The site on this serine/threonine protein kinase from the PVC group of bacteria posed a mixed chemical problem. A binder had to cover a helical surface rich in leucine and aromatic side chains while also accommodating a polar, positively charged rim.

Target sequence: MEATRKEVLRFDDLTPYLLLKNGNYLYKVPFRGGWAVLKVYYGSRGLLETWSKSLGNVLFEGQTSYLPKTRRRMERECLALWARHGFRTMRVYDDVEVEAPPSQCPPGGYLLLEYVEAPTLEQYLRDPERPQEEKLSVYERWVAEWSRRHAVAEREREPRLMHENGDAGHVFILEDGGFLWFDFEMVYRSRSKVREYLGHEIIQYLWHLLRNTPPELHEPLLEATVRAYSDRERLAFAPRVFLDPPRLLMRVARGIDARRKRGRKPTSKYNVARRLRAKLEAAGP

Starting binder, a 92-residue minibinder: SEKLVIEDKEMDNLEDAMEEFFDYIDDGMSDEERDRLVDSLSGYVAVDFPEVNGWVLVPKEYAEKVAKLSPDDAIKVSLKFLIKAANEVVAQ

A model of the two together, with the target as the first chain:
């Protein structure tokens, strides 16, 4: 028996609710006497560029494609998967159908998500009004949860328990002191390469942290990472992803280096990897 | 795994054909089959289209012909080769 009819949420124009446009459109919309996030997946690039990025992702990075429908499907699967493993994520309102102009919100091209009013980890660490000791205490609790997620991912051989584009701005710090993870668009898929993906995610998160926090926090954050990350061997593996490249990264690196050399400083993630390895060596066993 | 079939008239909606192909790689192939697919492409080269910031992957002997195509036609040709390669892998 069908359980219930879906609630319909209607808009004549989503423009007034635009929160962010960055690869997707995010709208903060009125919902059930409060707010929700309407995330619309769209193609911001020309078709050949989308093809190229998708080929790179699928064939060489062990990731899903860049196509909007794929990004929506993968995010929905990750939100459910992470929740099943005990990691807090945004609620998806599956019992709601959104009707809006198709040019703004194509049918089947969106998710309606919980609106979370909380600081991100990035915002917390950047806040000049917070003492460094408080920031590092919160950071260490996050590193402990981060390490626990990696332990689950390895035990389950689950590549989807990764943030492909690790970013401290994609983690909320909740009032109860817990963390909520969000923004899952391109997803790793190879069950045989979970350790490589973990290494990549570790360096990616540290890279974003060091670029987006005050310089005086950088050494303390690296030291706190080494202190609070529960598995020294797993953490020590991460620099190897960039310093002793695995087979997958070698295949992709050649193609990507040829196309990107003028747009990027090639050593920034290598520098993070070298700094982490140095901290691990200085800390000893 | 089952073969992927995308008919010529489905290629007229290129974005949909691309989605079907990538969904097949994502959901229709094992990790081992995907690794074999990548290995089977050793004779392929990238053909750049710098003005649209993209490239396609085709067998080396088709690179000159494909470089003369429109970006959309280049995708279409590349997609047909890649479907054939994927189908050869799953037939093993």
């Amino acid at each position: 028996m069908e359980a219930t009819r879906k609630e319909v949420l209607r808009f004549d124009d989503l423009t007034p609710y635009l929160l962010l446009k960055n690869g997707n459109y995010l709208y903060k919309v009125p919902f059930r006497g409060g707010w929700a996030v309407l995330k619309v997946y769209y193609g911001s690039r020309g078709l050949l560029e989308t093809w190229s990025k998708s080929l790179g992702n699928v064939l060489f990075e062990g990731q899903t494609s860049y196509l909007p429908k794929t990004r929506r499907r993968m995010e929905r699967e990750c939100l459910a998967l992470w929740a099943r493993h005990g990691f807090r994520t945004m609620r998806v309102y599956d019992d709601v159908e959104v009707e809006a102009p198709p040019s703004q919100c194509p049918p089947g091209g969106y998710l309606l998500l919980e609106y979370v009013e909380a600081p991100t980890l990035e915002q917390y660490l950047r806040d000049p009004e917070r003492p460094q000791e408080e920031k590092l205490s919160v950071y260490e609790r996050w590193v402990a949860e981060w390490s626990r997620r990696h332990a689950v991912a390895e035990r389950e051989r689950e590549p989807r328990l990764m943030h492909e584009n690790g970013d401290a701005g994609h983690v909320f710090i909740l009032e109860d002191g817990g963390f909520l993870w969000f923004d899952f668009e391109m997803v790793y898929r190879s069950r045989s390469k979970v350790r490589e993906y973990l290494g990549h995610e570790i360096i990616q998160y540290l890279w974003h942290l060091l670029r987006n926090t005050p310089p005086e926090l950088h050494e303390p954050l690296l030291e706190a990472t080494v202190r609070a990350y529960s598995d020294r061997e797993r953490l020590a593996f991460a620099p190897r992803v960039f310093l002793d490249p695995p087979r997958l990264l070698m295949r992709v690196a050649r193609g990507i280096d040829a196309r990107r050399k003028r747009g990027r400083k090639p050593t920034s993630k290598y520098n993070v990897a070298r700094r982490l390895r140095a901290k691990l060596e200085a800390a000893g066993p | 795994s089952e073969k992927l079939v995308i008919e010529d008239k489905e290629m007229d909606n290129l974005e949909d054909a691309m989605e079907e192909f990538f969904d097949y790689i994502d959901d229709g192939m094992s990790d081992e089959e995907r690794d074999r697919l990548v290995d089977s492409l050793s004779g392929y080269v990238a053909v750049d289209f710098p003005e649209v910031n993209g490239w396609v992957l085709v067998p080396k002997e088709y690179a000159e012909k494909v470089a003369k195509l429109s970006p959309d036609d280049a995708i279409k040709v590349s997609l047909k080769f890649l479907i054939k390669a994927a189908n050869e892998v799953v037939a093993q």

Nothing here was measured: the structures and every effect on binding came from computational prediction.

In the starting complex, the binder's second helix lay across target L47, W51, L55 and V58, and its acidic residues faced target K69, R73 and R189. Each variant was made from and compared with the template, the best design up to that point. Mutations always refer to the binder.

S42P altered a loop serine that had no persistent contact with the target. The mutation was predicted to diminish binding sharply, and the variant could not be placed on the target with confidence. Proline restricts the backbone and lacks an amide hydrogen, so it may have distorted a loop that the fold depended on.

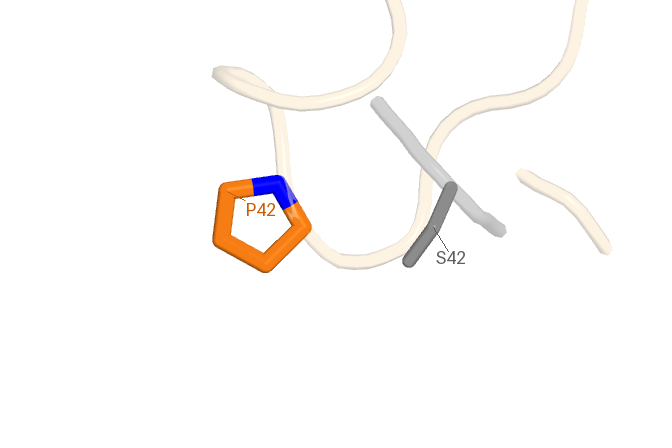
S42P, with the variant laid onto the earlier design's pose and no target residue near enough to draw; close-ups show the old side chain in gray, the new in orange and target residues in blue. Dashes in these pictures mark polar contacts in a single prediction; the text goes by what most predictions agree on, which may be fewer bonds.

L57V shortened a strand leucine that only grazed target L55, L59 and F60. Predicted binding stayed about level, and the template was kept. Valine settled against target L55 and I256, suggesting that either aliphatic side chain could serve at this edge.

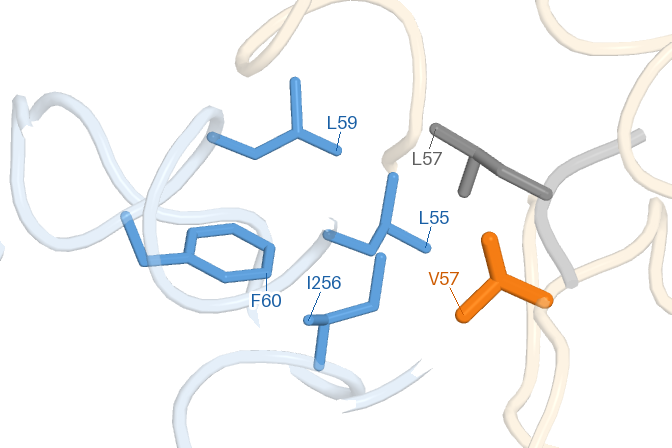
L57V with target L55, L59, F60 and I256.

F22M and W55T were made together. Binder F22, in the second helix, rested on target W51, S54, L55, V58 and S65. Binder W55, on a strand, lay against target S52 and L55 and made a backbone hydrogen bond to S52. The pair was predicted to diminish binding greatly. Methionine kept the phenylalanine's partners and added target L67, while threonine kept the hydrogen bond but lost the packing. Binder D26 and D31 also loosened their hold on target R189 and R191. Removing both aromatic side chains probably left the hydrophobic surface poorly covered, though the cost could not be assigned to either mutation.

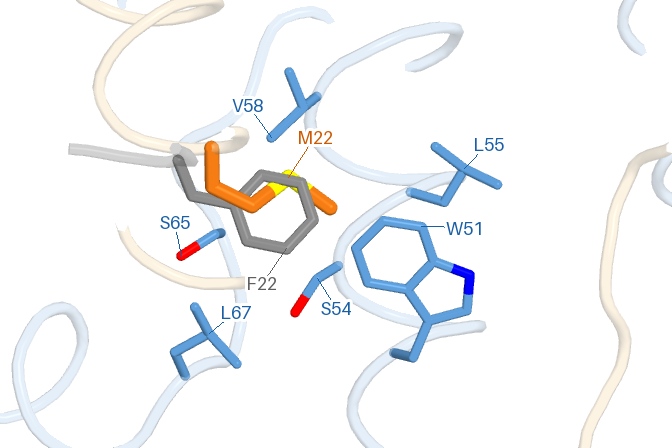
F22M with target W51, S54, L55, V58, S65 and L67.

E15D trimmed a helical glutamate that leaned on target L47. No appreciable change in binding was predicted. The shorter aspartate hardly reached L47, and binder D26 lost its packing against target R189, so neither contact seemed decisive.

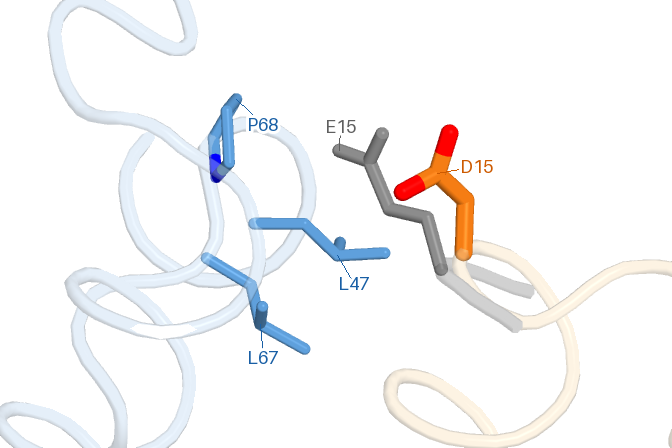
E15D with target L47, L67 and P68.

D31N removed the charge from a third-helix aspartate that touched target S190 and hydrogen-bonded to the backbone of R191. This was predicted to diminish binding, and the template stood. Asparagine stayed against S190 but lost the hydrogen bond. A carboxylate was likely the better partner for backbone amides in this positively charged loop.

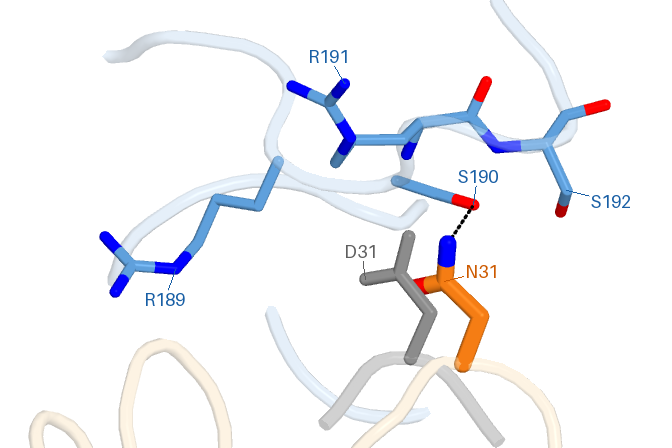
D31N with target R189, S190, R191 and S192.

Y44W enlarged a first-strand tyrosine that made no lasting target contact. The mutation was predicted to boost binding, and this variant became the template. Tryptophan did not engage the target either, while binder F21 lost contact with target W51, binder L82 with target L55, and binder D31 its bond to target R191. The contacts did not explain the gain, although an effect on the binder's own packing was possible.

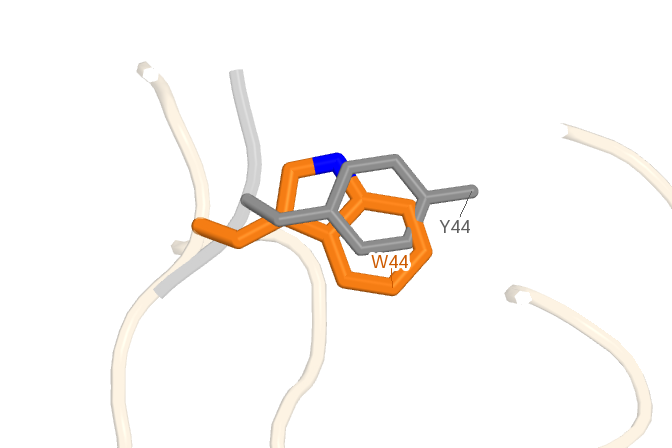
Y44W, with no target residue close enough to be drawn.

F22V put a small, branched side chain in place of the ring that now spanned target W51, S54, L55, V58, S65 and L67. Predicted binding fell steeply. Valine reached V58, S65 and L67 but gave up W51, S54 and L55. New contacts from binder F21, L37 and L82 did not compensate. Valine was probably too short to fill this hollow, and it is also less favorable in a helix.

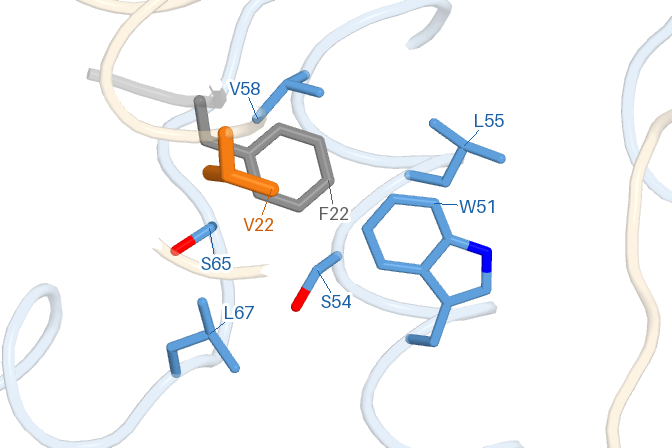
F22V with target W51, S54, L55, V58, S65 and L67.

L37R introduced a charge at a third-helix leucine that just brushed target L59. It was predicted to diminish binding by a wide margin. Arginine found no stable partner, and binder D31 and R34 came away from target S190 and R189, although binder L57 and L82 gained contact with target L55. A positive charge between a hydrophobic patch and a basic loop may have displaced this helix.

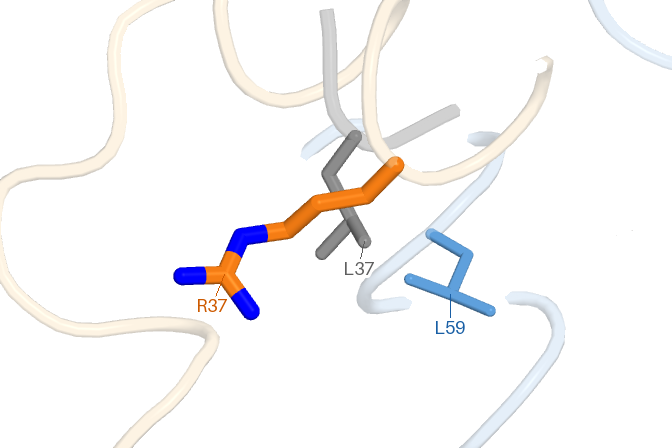
L37R with target L59.

D26N neutralized a second-helix aspartate that lay against target R189 and formed a salt bridge with it. A boost in binding was predicted, and the mutation joined Y44W in the template. Asparagine remained against R189, with a hydrogen bond replacing the salt bridge. A neutral amide costs less to strip of water than a carboxylate, which may have suited this position beside the hydrophobic patch.

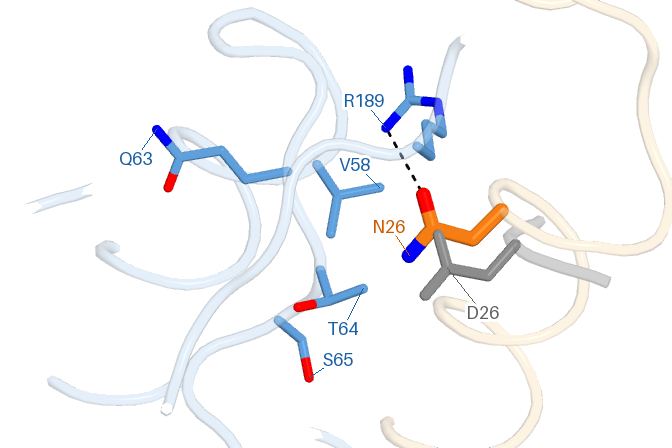
D26N with target V58, Q63, T64, S65 and R189.

E2R and V38I were combined next. Binder E2 sat in a loop without sustained target contact, and binder V38, in the third helix, touched target L59 and F60. Together they left predicted binding essentially unchanged and were not kept. Arginine stayed clear of the target, while isoleucine retained F60 and traded L59 for V252, apparently an even hydrophobic exchange.

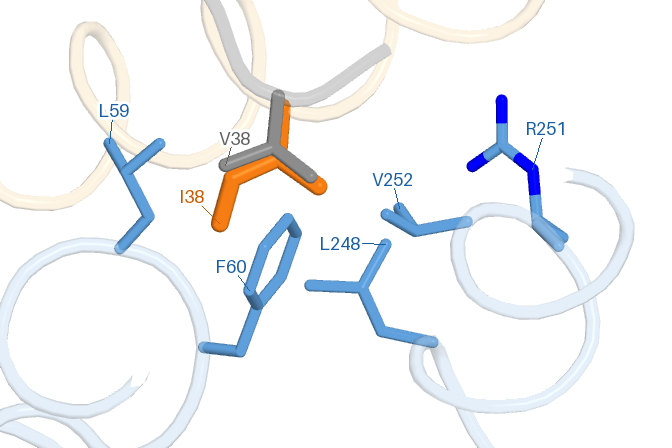
V38I with target L59, F60, L248, R251 and V252.

V52N placed a polar amide at a loop valine that touched target L48. The prediction showed no real shift in binding, so the template stayed. Asparagine also rested on L48, implying that this contact did not need a strictly hydrophobic side chain.

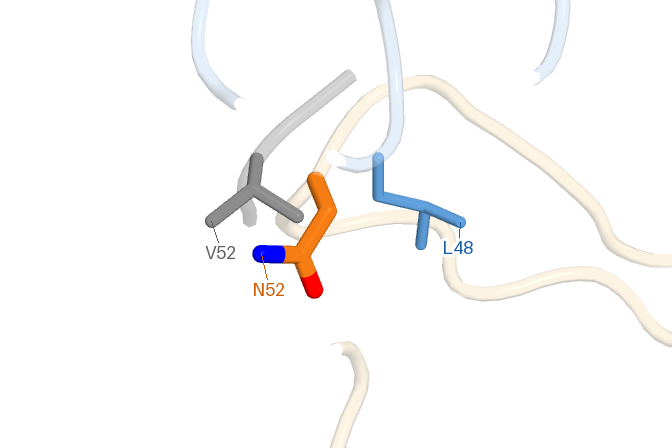
V52N with target L48.

Y62K replaced a fourth-helix tyrosine that had no regular contact with the target. Binding was predicted to remain much the same. Lysine made no contact either. Elsewhere, binder D27 gained a salt bridge to target R189 and binder R34 moved away from that like charge, with no evident benefit.

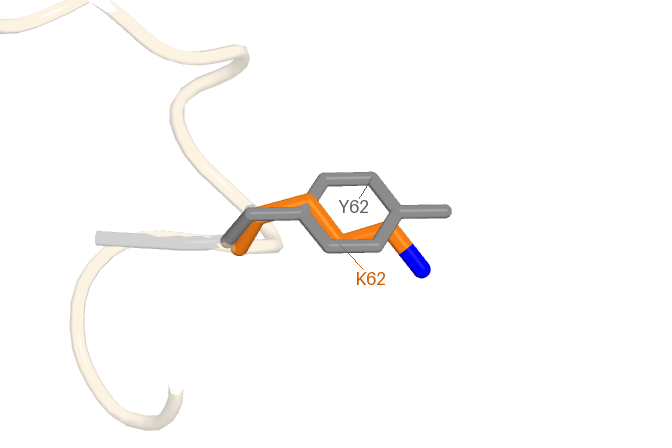
Y62K, with no target residue near enough to show.

E20Q neutralized a second-helix glutamate that did not engage the target. This, too, was predicted to be about neutral for binding. Glutamine remained outside the interface, and a new contact between binder D35 and target R251 appeared to matter little.

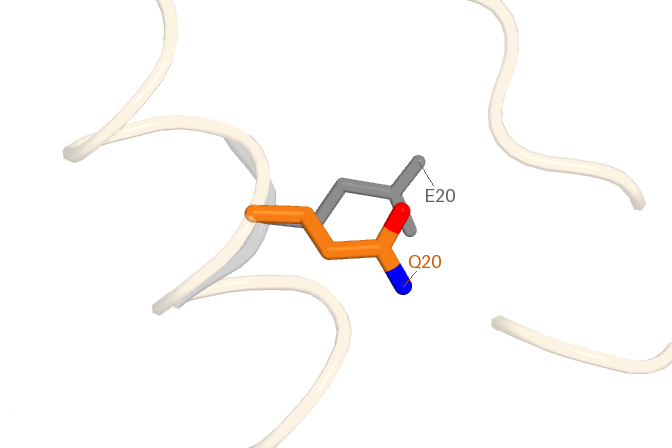
E20Q, with no target residue within drawing range.

G28N was paired with V52N. Binder G28, in the second helix, had no persistent target contact, and binder V52 touched target L48. The pair was predicted to boost binding and was carried into the template. Binder N52 kept the L48 contact and N28 made none, but the polar rim rearranged. Binder D23 gained a hydrogen bond to target T70, and binder D27 formed salt bridges with target R73 and R189. Binder E19 lost its bridge to R73, and binder R34 withdrew from R189. Since V52N alone had been neutral, G28N seemed to matter, by itself or in combination. Replacing a flexible glycine may have steadied the helix that presented these aspartates.

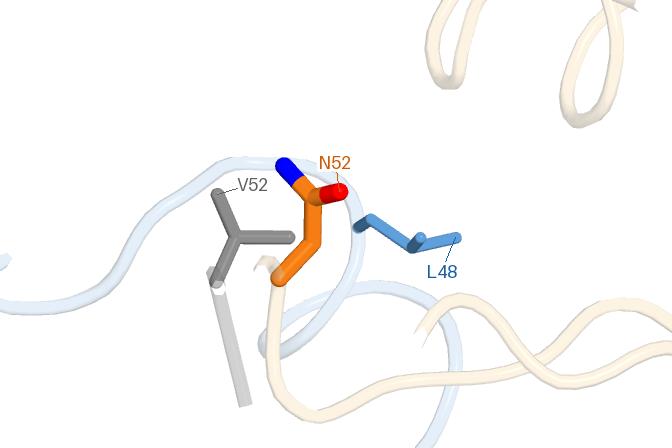
V52N, from the variant that also carried G28N, with target L48.

N26H put a ring in place of the asparagine, which in this template touched target R189 and hydrogen-bonded to the backbone of Q63. It was predicted to diminish binding and was dropped. Histidine kept both interactions and added target V58, and binder E19 gained a hydrogen bond to target T70. However, binder D23 lost its bond to T70, D27 its bridge to target R73, and D31 its contact with target S190. The bulkier side chain probably disturbed the surrounding polar network.

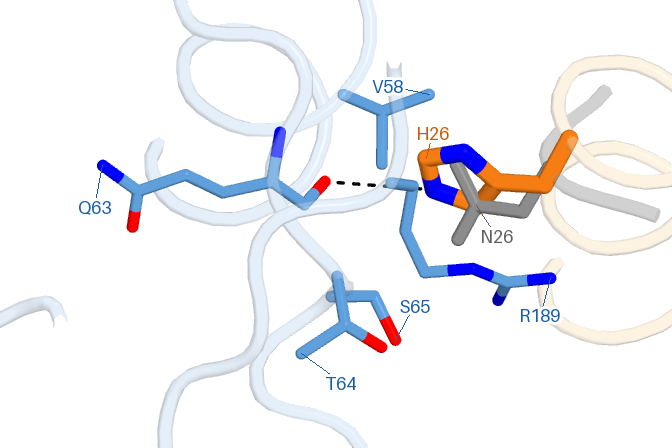
N26H with target V58, Q63, T64, S65 and R189.

The best design overall carried D26N, G28N, Y44W and V52N. It was predicted to bind far better than the starting binder, with a confidently modelled interface.

Final sequence: SEKLVIEDKEMDNLEDAMEEFFDYINDNMSDEERDRLVDSLSGWVAVDFPENNGWVLVPKEYAEKVAKLSPDDAIKVSLKFLIKAANEVVAQ

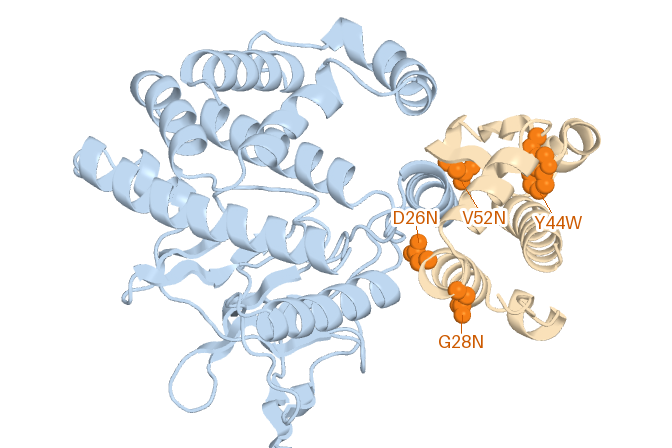
The whole final complex, with the target in pale blue, the binder in pale orange and side chains that differ from the start as orange spheres.

The predictions favored a binder that covered target L47, L48, W51, L55, V58, L59 and F60 with hydrophobic side chains. Binder F22 was central, supported in the model by M18, V38, W55, I75, L79 and L82. At the rim, they favored a compact neutral amide at binder position 26 and an aspartate at 31 facing the target's S190–S192 loop, with D23 and D27 meeting target R73 and R189. Away from direct contact, they favored tryptophan at 44 and asparagine at 28, the latter tested only alongside N52. Positions 15, 20, 52, 57 and 62 tolerated the substitutions tried. The predictions argued against shrinking F22 to valine or giving up F22 and W55 together, and against histidine at 26, asparagine at 31, arginine at 37 and proline at 42.